Student: The target is a DUF4783 domain-containing protein from Crocinitomicaceae bacterium TMED16: MKVVLFYFQFLLLGTFFSGDLPYNEIAAAFEKNDATSVISYCENPVLLVVDGTEGIYNHAQASMVLMEFFKHHPGGDFDYEFQGKEEDDDIFSAARYVTETESLSVQLSFSTELSNKIQSIQIRN

The starting nanobody, numbered sequentially rather than by an antibody scheme, is: QVQLQESGGGLVQAGGSLRLSCAASGQTSSVNSMGWFRQAPGKEREFVALIILSSGETYYADSVQGRFTISRDNAETTVYLQMNSLKPEDTAVYYCAAIEINLGSRAGFKYYWGQGTQVTVSS

Here is the predicted structure of the unmutated complex.
Amino acid sequence: MKVVLFYFQFLLLGTFFSGDLPYNEIAAAFEKNDATSVISYCENPVLLVVDGTEGIYNHAQASMVLMEFFKHHPGGDFDYEFQGKEEDDDIFSAARYVTETESLSVQLSFSTELSNKIQSIQIRN
Amino acid sequence: QVQLQESGGGLVQAGGSLRLSCAASGQTSSVNSMGWFRQAPGKEREFVALIILSSGETYYADSVQGRFTISRDNAETTVYLQMNSLKPEDTAVYYCAAIEINLGSRAGFKYYWGQGTQVTVSS
Repeated sequence: MKVVLFYFQFLLLGTFFSGDLPYNEIAAAFEKNDATSVISYCENPVLLVVDGTEGIYNHAQASMVLMEFFKHHPGGDFDYEFQGKEEDDDIFSAARYVTETESLSVQLSFSTELSNKIQSIQIRN
Repeated sequence: QVQLQESGGGLVQAGGSLRLSCAASGQTSSVNSMGWFRQAPGKEREFVALIILSSGETYYADSVQGRFTISRDNAETTVYLQMNSLKPEDTAVYYCAAIEINLGSRAGFKYYWGQGTQVTVSS
């Protein structure tokens, strides 16, 4: 009974919190190397800076770019260093994507003007 | 600063065509790409088409692919949206957008928006 009640209340509260960004879902998508899922949380178009490539892409091209990134950097763990809110402009968050051989810095910027979706992903050594 | 001026909107019957124009002025040398977004009443602003100014590469939303064509004037920072086979669901305010990449900022870019031009497609 207690578990069912918590689950029901969580579903109702979760569906009405406009400020809750899908941080866990994004992290899971990175760890699954699921480029299409990561890009599904992004604006269309989205800025990508990955593997020495930088550009503004629609979802189809952005998925291809990120898929190539995962081919070169498979199986990493994704850990947030912080999940922040920047006033006035955008919401900024930082994470590490850590494989057996490397640790990459990941910066996510979320748009507050359009729909609270990822407007840029920047991955750097 | 970049200023955008749209033109070419209007009323058209379904199946018809319109051509939108957007002229950019100001500090346009920093603009990476230009495009079109639209907003129907009660809906969020949505992506329509984008052109990368340096390469001429184009991108389209699925809902307009094959019906709309974005193009540019190489001599001026002006982009066009040729809209063919218009449907009532294309009715919206169409906004020109310019995108400046700024990797020194946390966002990595900045949008500039026009004031919008109304497109109404009647059945």

How does it sit?

Tutor: Its CDR3 lies against target strands carrying Leu47, Ile56 and Gln119, while its framework and CDR2 cover target Pro45 and nearby residues. All structures and binding effects here are computed, not measured.

Student: Binder Arg106 rests on target Phe92 and makes a backbone hydrogen bond to Gln122. What is predicted for R106S?

Tutor: Decline. No reliable pose emerges; serine may be too short to cover Phe92.

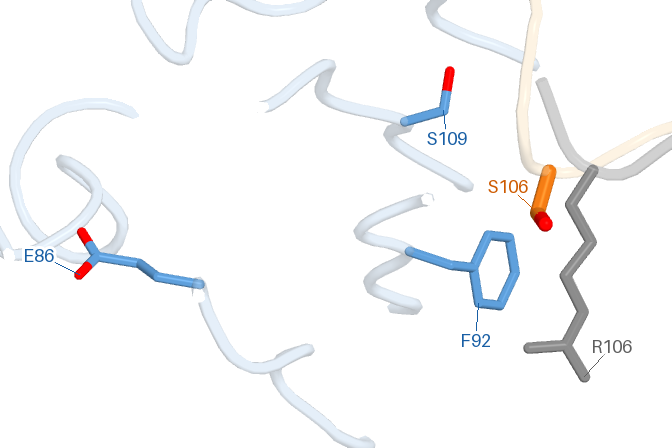
R106S near target Glu86, Phe92 and Ser109, with the old side chain gray, the new orange and target residues blue. Throughout, dashed lines are the polar contacts of just the one model drawn; the text counts only contacts that most of the models share.

Student: Binder Ile101 touches target Ile56. Does I101G reduce predicted binding?

Tutor: Yes, it does, leaving the pose uncertain. Glycine presumably gives up useful hydrophobic contact.

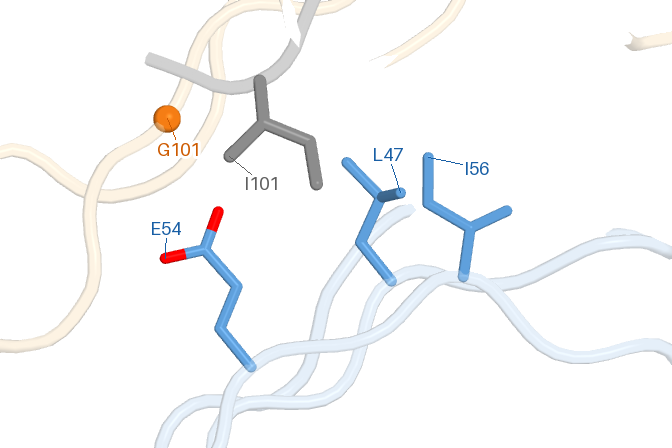
I101G near target Leu47, Glu54 and Ile56.

Student: Binder Leu103 grazes target Leu47, Val49, Glu54, Gln122 and Arg124. Would L103W be expected to bind weaker or stronger?

Tutor: Stronger, most likely, and it becomes the working design. Tryptophan settles on Leu47 and Glu54, its broad ring apparently covering surface that leucine only skims. Backbone bonds to target Asn58 and Gln122 form elsewhere.

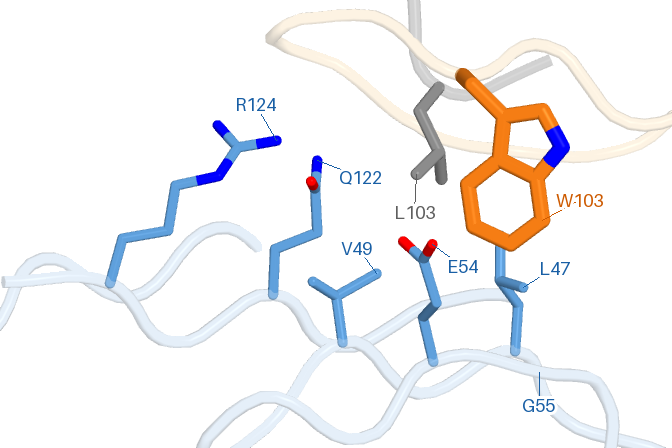
L103W among target Leu47, Val49, Glu54 and Gly55.

Student: Binder Phe109 contacts target Val46, Leu47 and Gln119; binder Tyr111 hydrogen-bonds to target Glu43 and touches Glu113 and Leu114. Is F109H+Y111K a stronger binder?

Tutor: No, it's predicted to be weaker. Lys111 forms a salt bridge with Glu43, but His109 keeps only Gln119. Lost hydrophobic packing may outweigh the bridge, though neither substitution can be blamed alone.

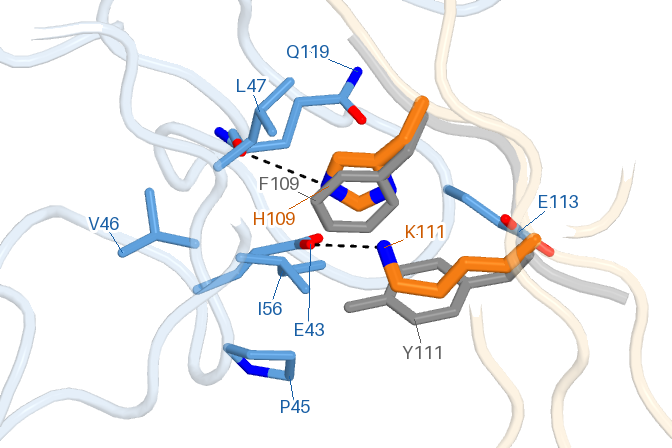
F109H+Y111K near target Glu43, Leu47, Glu113 and Gln119.

Student: Binder Ser33, in CDR1, brushes target Ile56. Weaker or stronger with S33I?

Tutor: Weaker, as modelled. Isoleucine packs against Ile56, but framework contacts with target Pro45, Asn58 and Leu114 disappear, suggesting that the bulk shifts the binder.

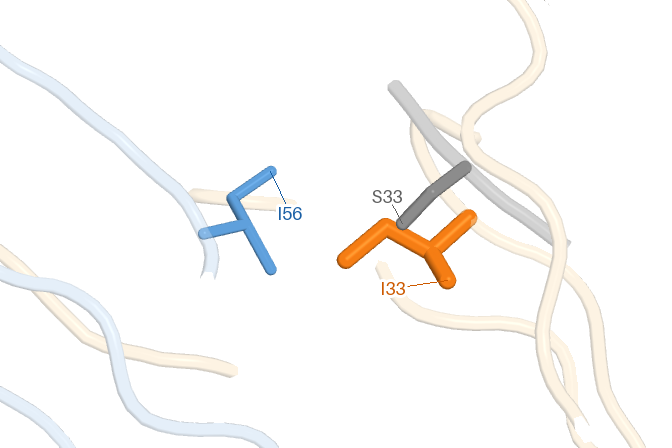
S33I beside target Ile56.

Student: Does Y111G, removing the binder ring that meets target Glu43, Glu113 and Leu114, make a better binder?

Tutor: No, a far worse one by prediction, with no dependable pose. Glycine may both shed those contacts and loosen the loop.

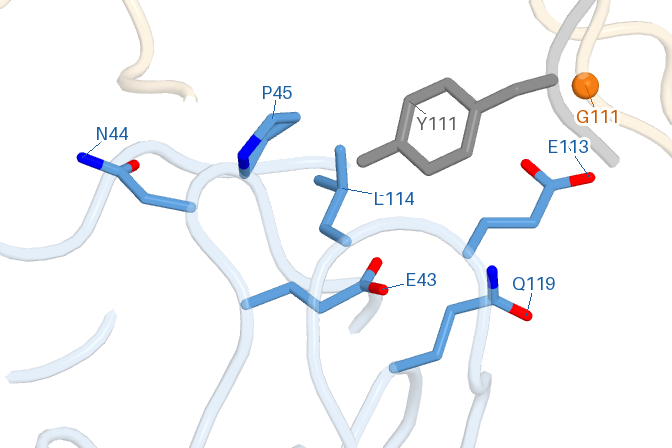
Y111G laid onto the earlier pose, near target Glu43, Glu113 and Leu114.

Student: F109L replaces the binder ring lying on target Val46, Leu47 and Gln119. The predicted consequence?

Tutor: Improvement. It joins the working design. Leucine keeps Leu47 and the backbone bond to Gln119, and trades Val46 for target Ile56, perhaps a better fit. Hydrogen bonds from binder Tyr60 and Tyr111 are lost, so neither seems essential.

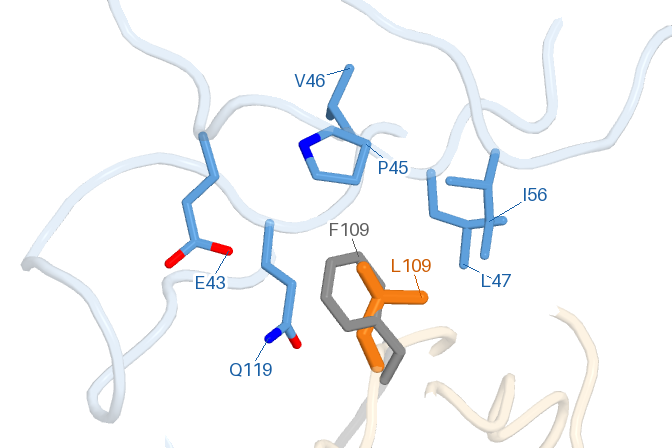
F109L among target Val46, Leu47, Ile56 and Gln119.

Student: Binder Ser33 skims target Ile56, and binder Gly108 skims target Leu47, Gln119 and Ser120. Does S33D+G108V reduce binding?

Tutor: Yes, the predicted drop is large, and the mutant has no clear placement. Charge beside Ile56 or crowding by valine could be responsible.

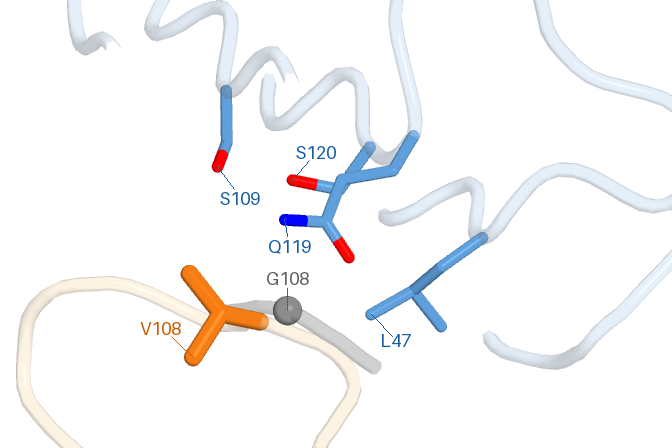
G108V near target Leu47, Ser109, Gln119 and Ser120.

Student: Binder Leu109 meets target Leu47, Ile56 and Gln119, while binder Tyr111 leans on target Leu114. Would L109K+Y111H bind weaker than the working design, or stronger?

Tutor: Stronger, the prediction says, and both substitutions carry forward. Lys109 keeps Leu47 and the Gln119 backbone bond, adding a salt bridge to target Glu43 and a hydrogen bond to Pro45's backbone. His111 hardly reaches Leu114, while binder Leu50 and Ile99 pick up Ile56. Lysine's hydrocarbon stem and charged tip plausibly suit this mixed surface, but the gain belongs to the pair.

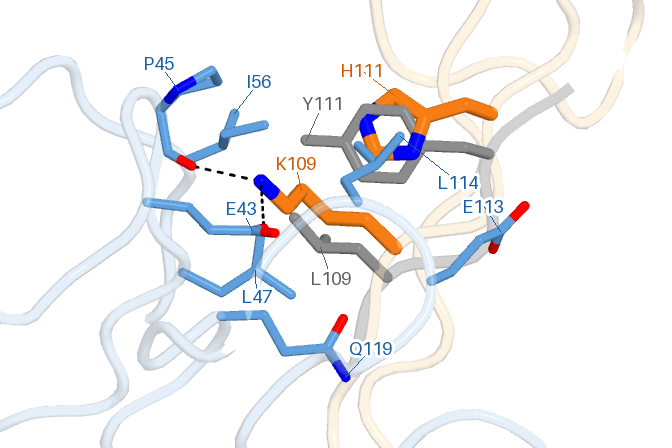
L109K+Y111H near target Glu43, Pro45, Leu47 and Leu114.

Student: K109S shortens that binder side chain spanning target Leu47 and Glu43. Is this mutant a stronger binder?

Tutor: No, it's computed to be far weaker, without a trustworthy pose. Serine presumably can supply neither the packing nor the charge.

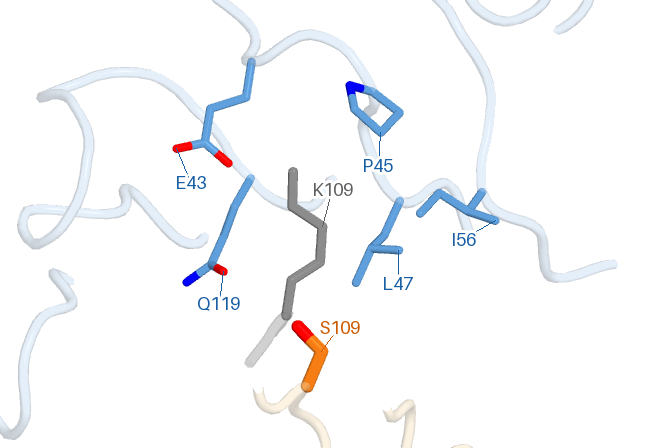
K109S laid onto the earlier pose, near target Glu43, Pro45 and Leu47.

Student: Binder Ala107 touches target Gln122 and has a backbone bond to Ser120; binder Gly108 grazes target Leu47 and Gln119. Weaker or stronger with A107N+G108S?

Tutor: Neither, by prediction, so the working design stays. Asn107 keeps the Ser120 bond and gains one to Gln122, while binder Ser105 loses its own to Gln122, possibly an even trade. Ser108 remains peripheral.

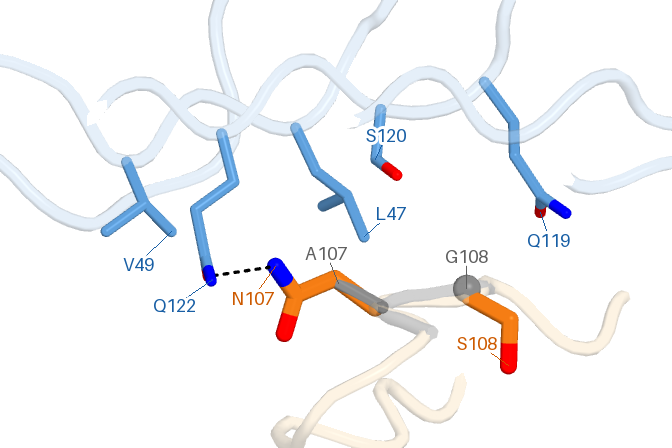
A107N+G108S near target Leu47, Gln119, Ser120 and Gln122.

Student: Binder Tyr59 lies against target Asn58 and Gln61, and binder Ala107 still meets target Ser120 and Gln122. Does Y59W+A107T make a better binder?

Tutor: No, a much worse one, as modelled. Trp59 adds target Pro45, Ile56 and Tyr57, and Thr107 meets target Asp90 and Ser109, while binder Leu50, Tyr60 and Ser105 lose contacts. These changes don't explain so large a fall or single out either substitution.

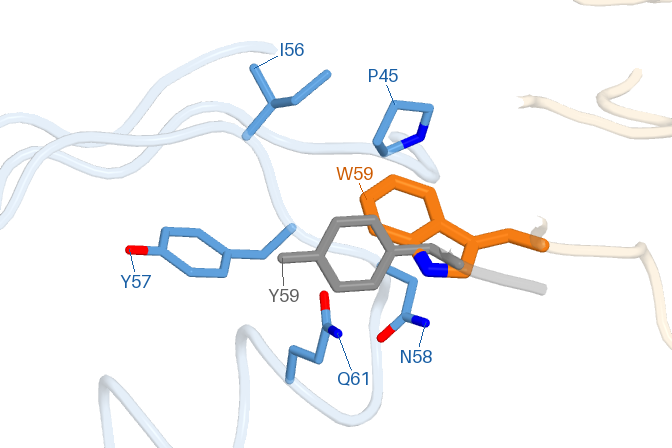
Y59W among target Pro45, Ile56, Tyr57, Asn58 and Gln61.

Student: Binder Trp103 now covers target Leu47, Val49, Glu54 and Gly55. A verdict on the predicted effect of W103L?

Tutor: Decline. Leucine holds only Val49, supporting the idea that this patch rewards a broad side chain.

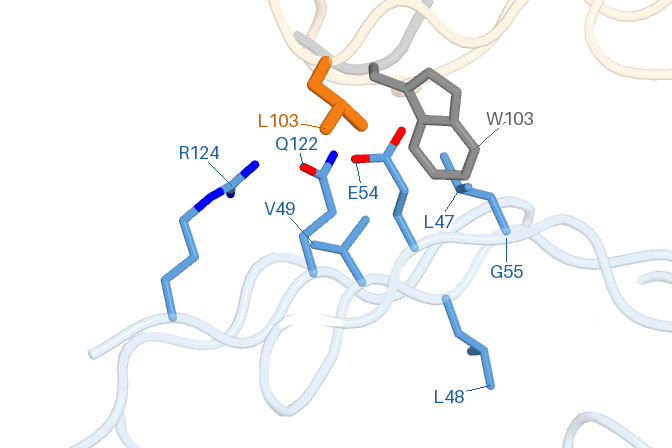
W103L among target Leu47, Val49, Glu54 and Gly55.

Student: Binder Ile101 sits on target Leu47 and Ile56. Does I101T reduce predicted binding?

Tutor: Yes, sharply, and no convincing pose remains. Threonine is branched too, but probably too small and polar for these hydrophobic neighbours.

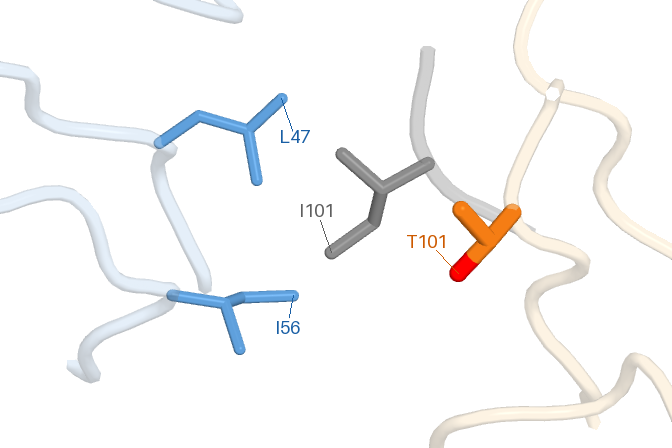
I101T laid onto the earlier pose, beside target Leu47 and Ile56.

Student: Binder Ile99 also contacts target Ile56. Would I99R be expected to bind weaker or stronger?

Tutor: Far weaker, most likely, with the pose unresolved. A long, charged side chain seems ill suited to this nonpolar spot.

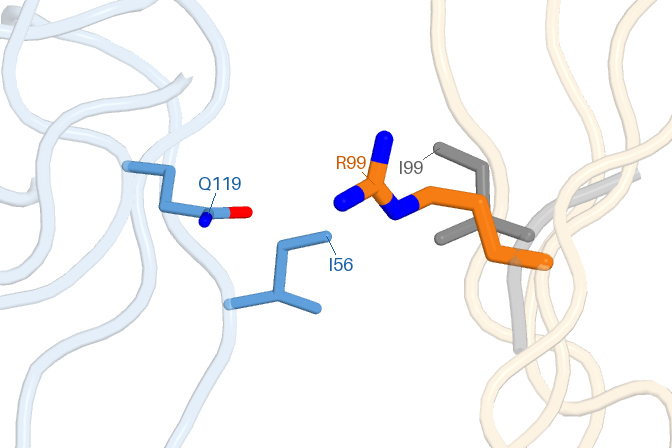
I99R laid onto the earlier pose, near target Ile56 and Gln119.

Student: Which design comes out best overall?

Tutor: The one with L103W+F109K+Y111H, predicted to bind far better than the start, with a confidently modelled interface: QVQLQESGGGLVQAGGSLRLSCAASGQTSSVNSMGWFRQAPGKEREFVALIILSSGETYYADSVQGRFTISRDNAETTVYLQMNSLKPEDTAVYYCAAIEINWGSRAGKKHYWGQGTQVTVSS

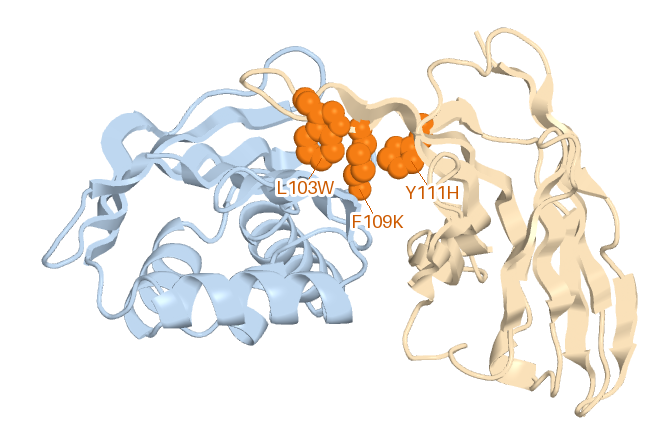
The final complex, target pale blue and binder pale orange, with side chains that differ from the start as orange spheres.

Student: So what does this target want from a binder?

Tutor: The predictions favor hydrophobic cover over target Leu47 and Ile56, from binder Ile99, Ile101 and a broad aromatic at 103. They favor a long Lys109, alongside His111, reaching target Glu43, and Arg106 meeting target Phe92 and Glu87. CDR3 backbone bonds to target Gln119, Ser120 and Gln122 accompany that packing, with binder Phe47, Leu50 and Tyr59 covering the area around target Pro45 and Asn58.

In the binder, they disfavor serine at 106 or 109, glycine at 101 or 111, polar replacements at 99 or 101, and added bulk at 33. A new contact may not pay when it displaces existing ones.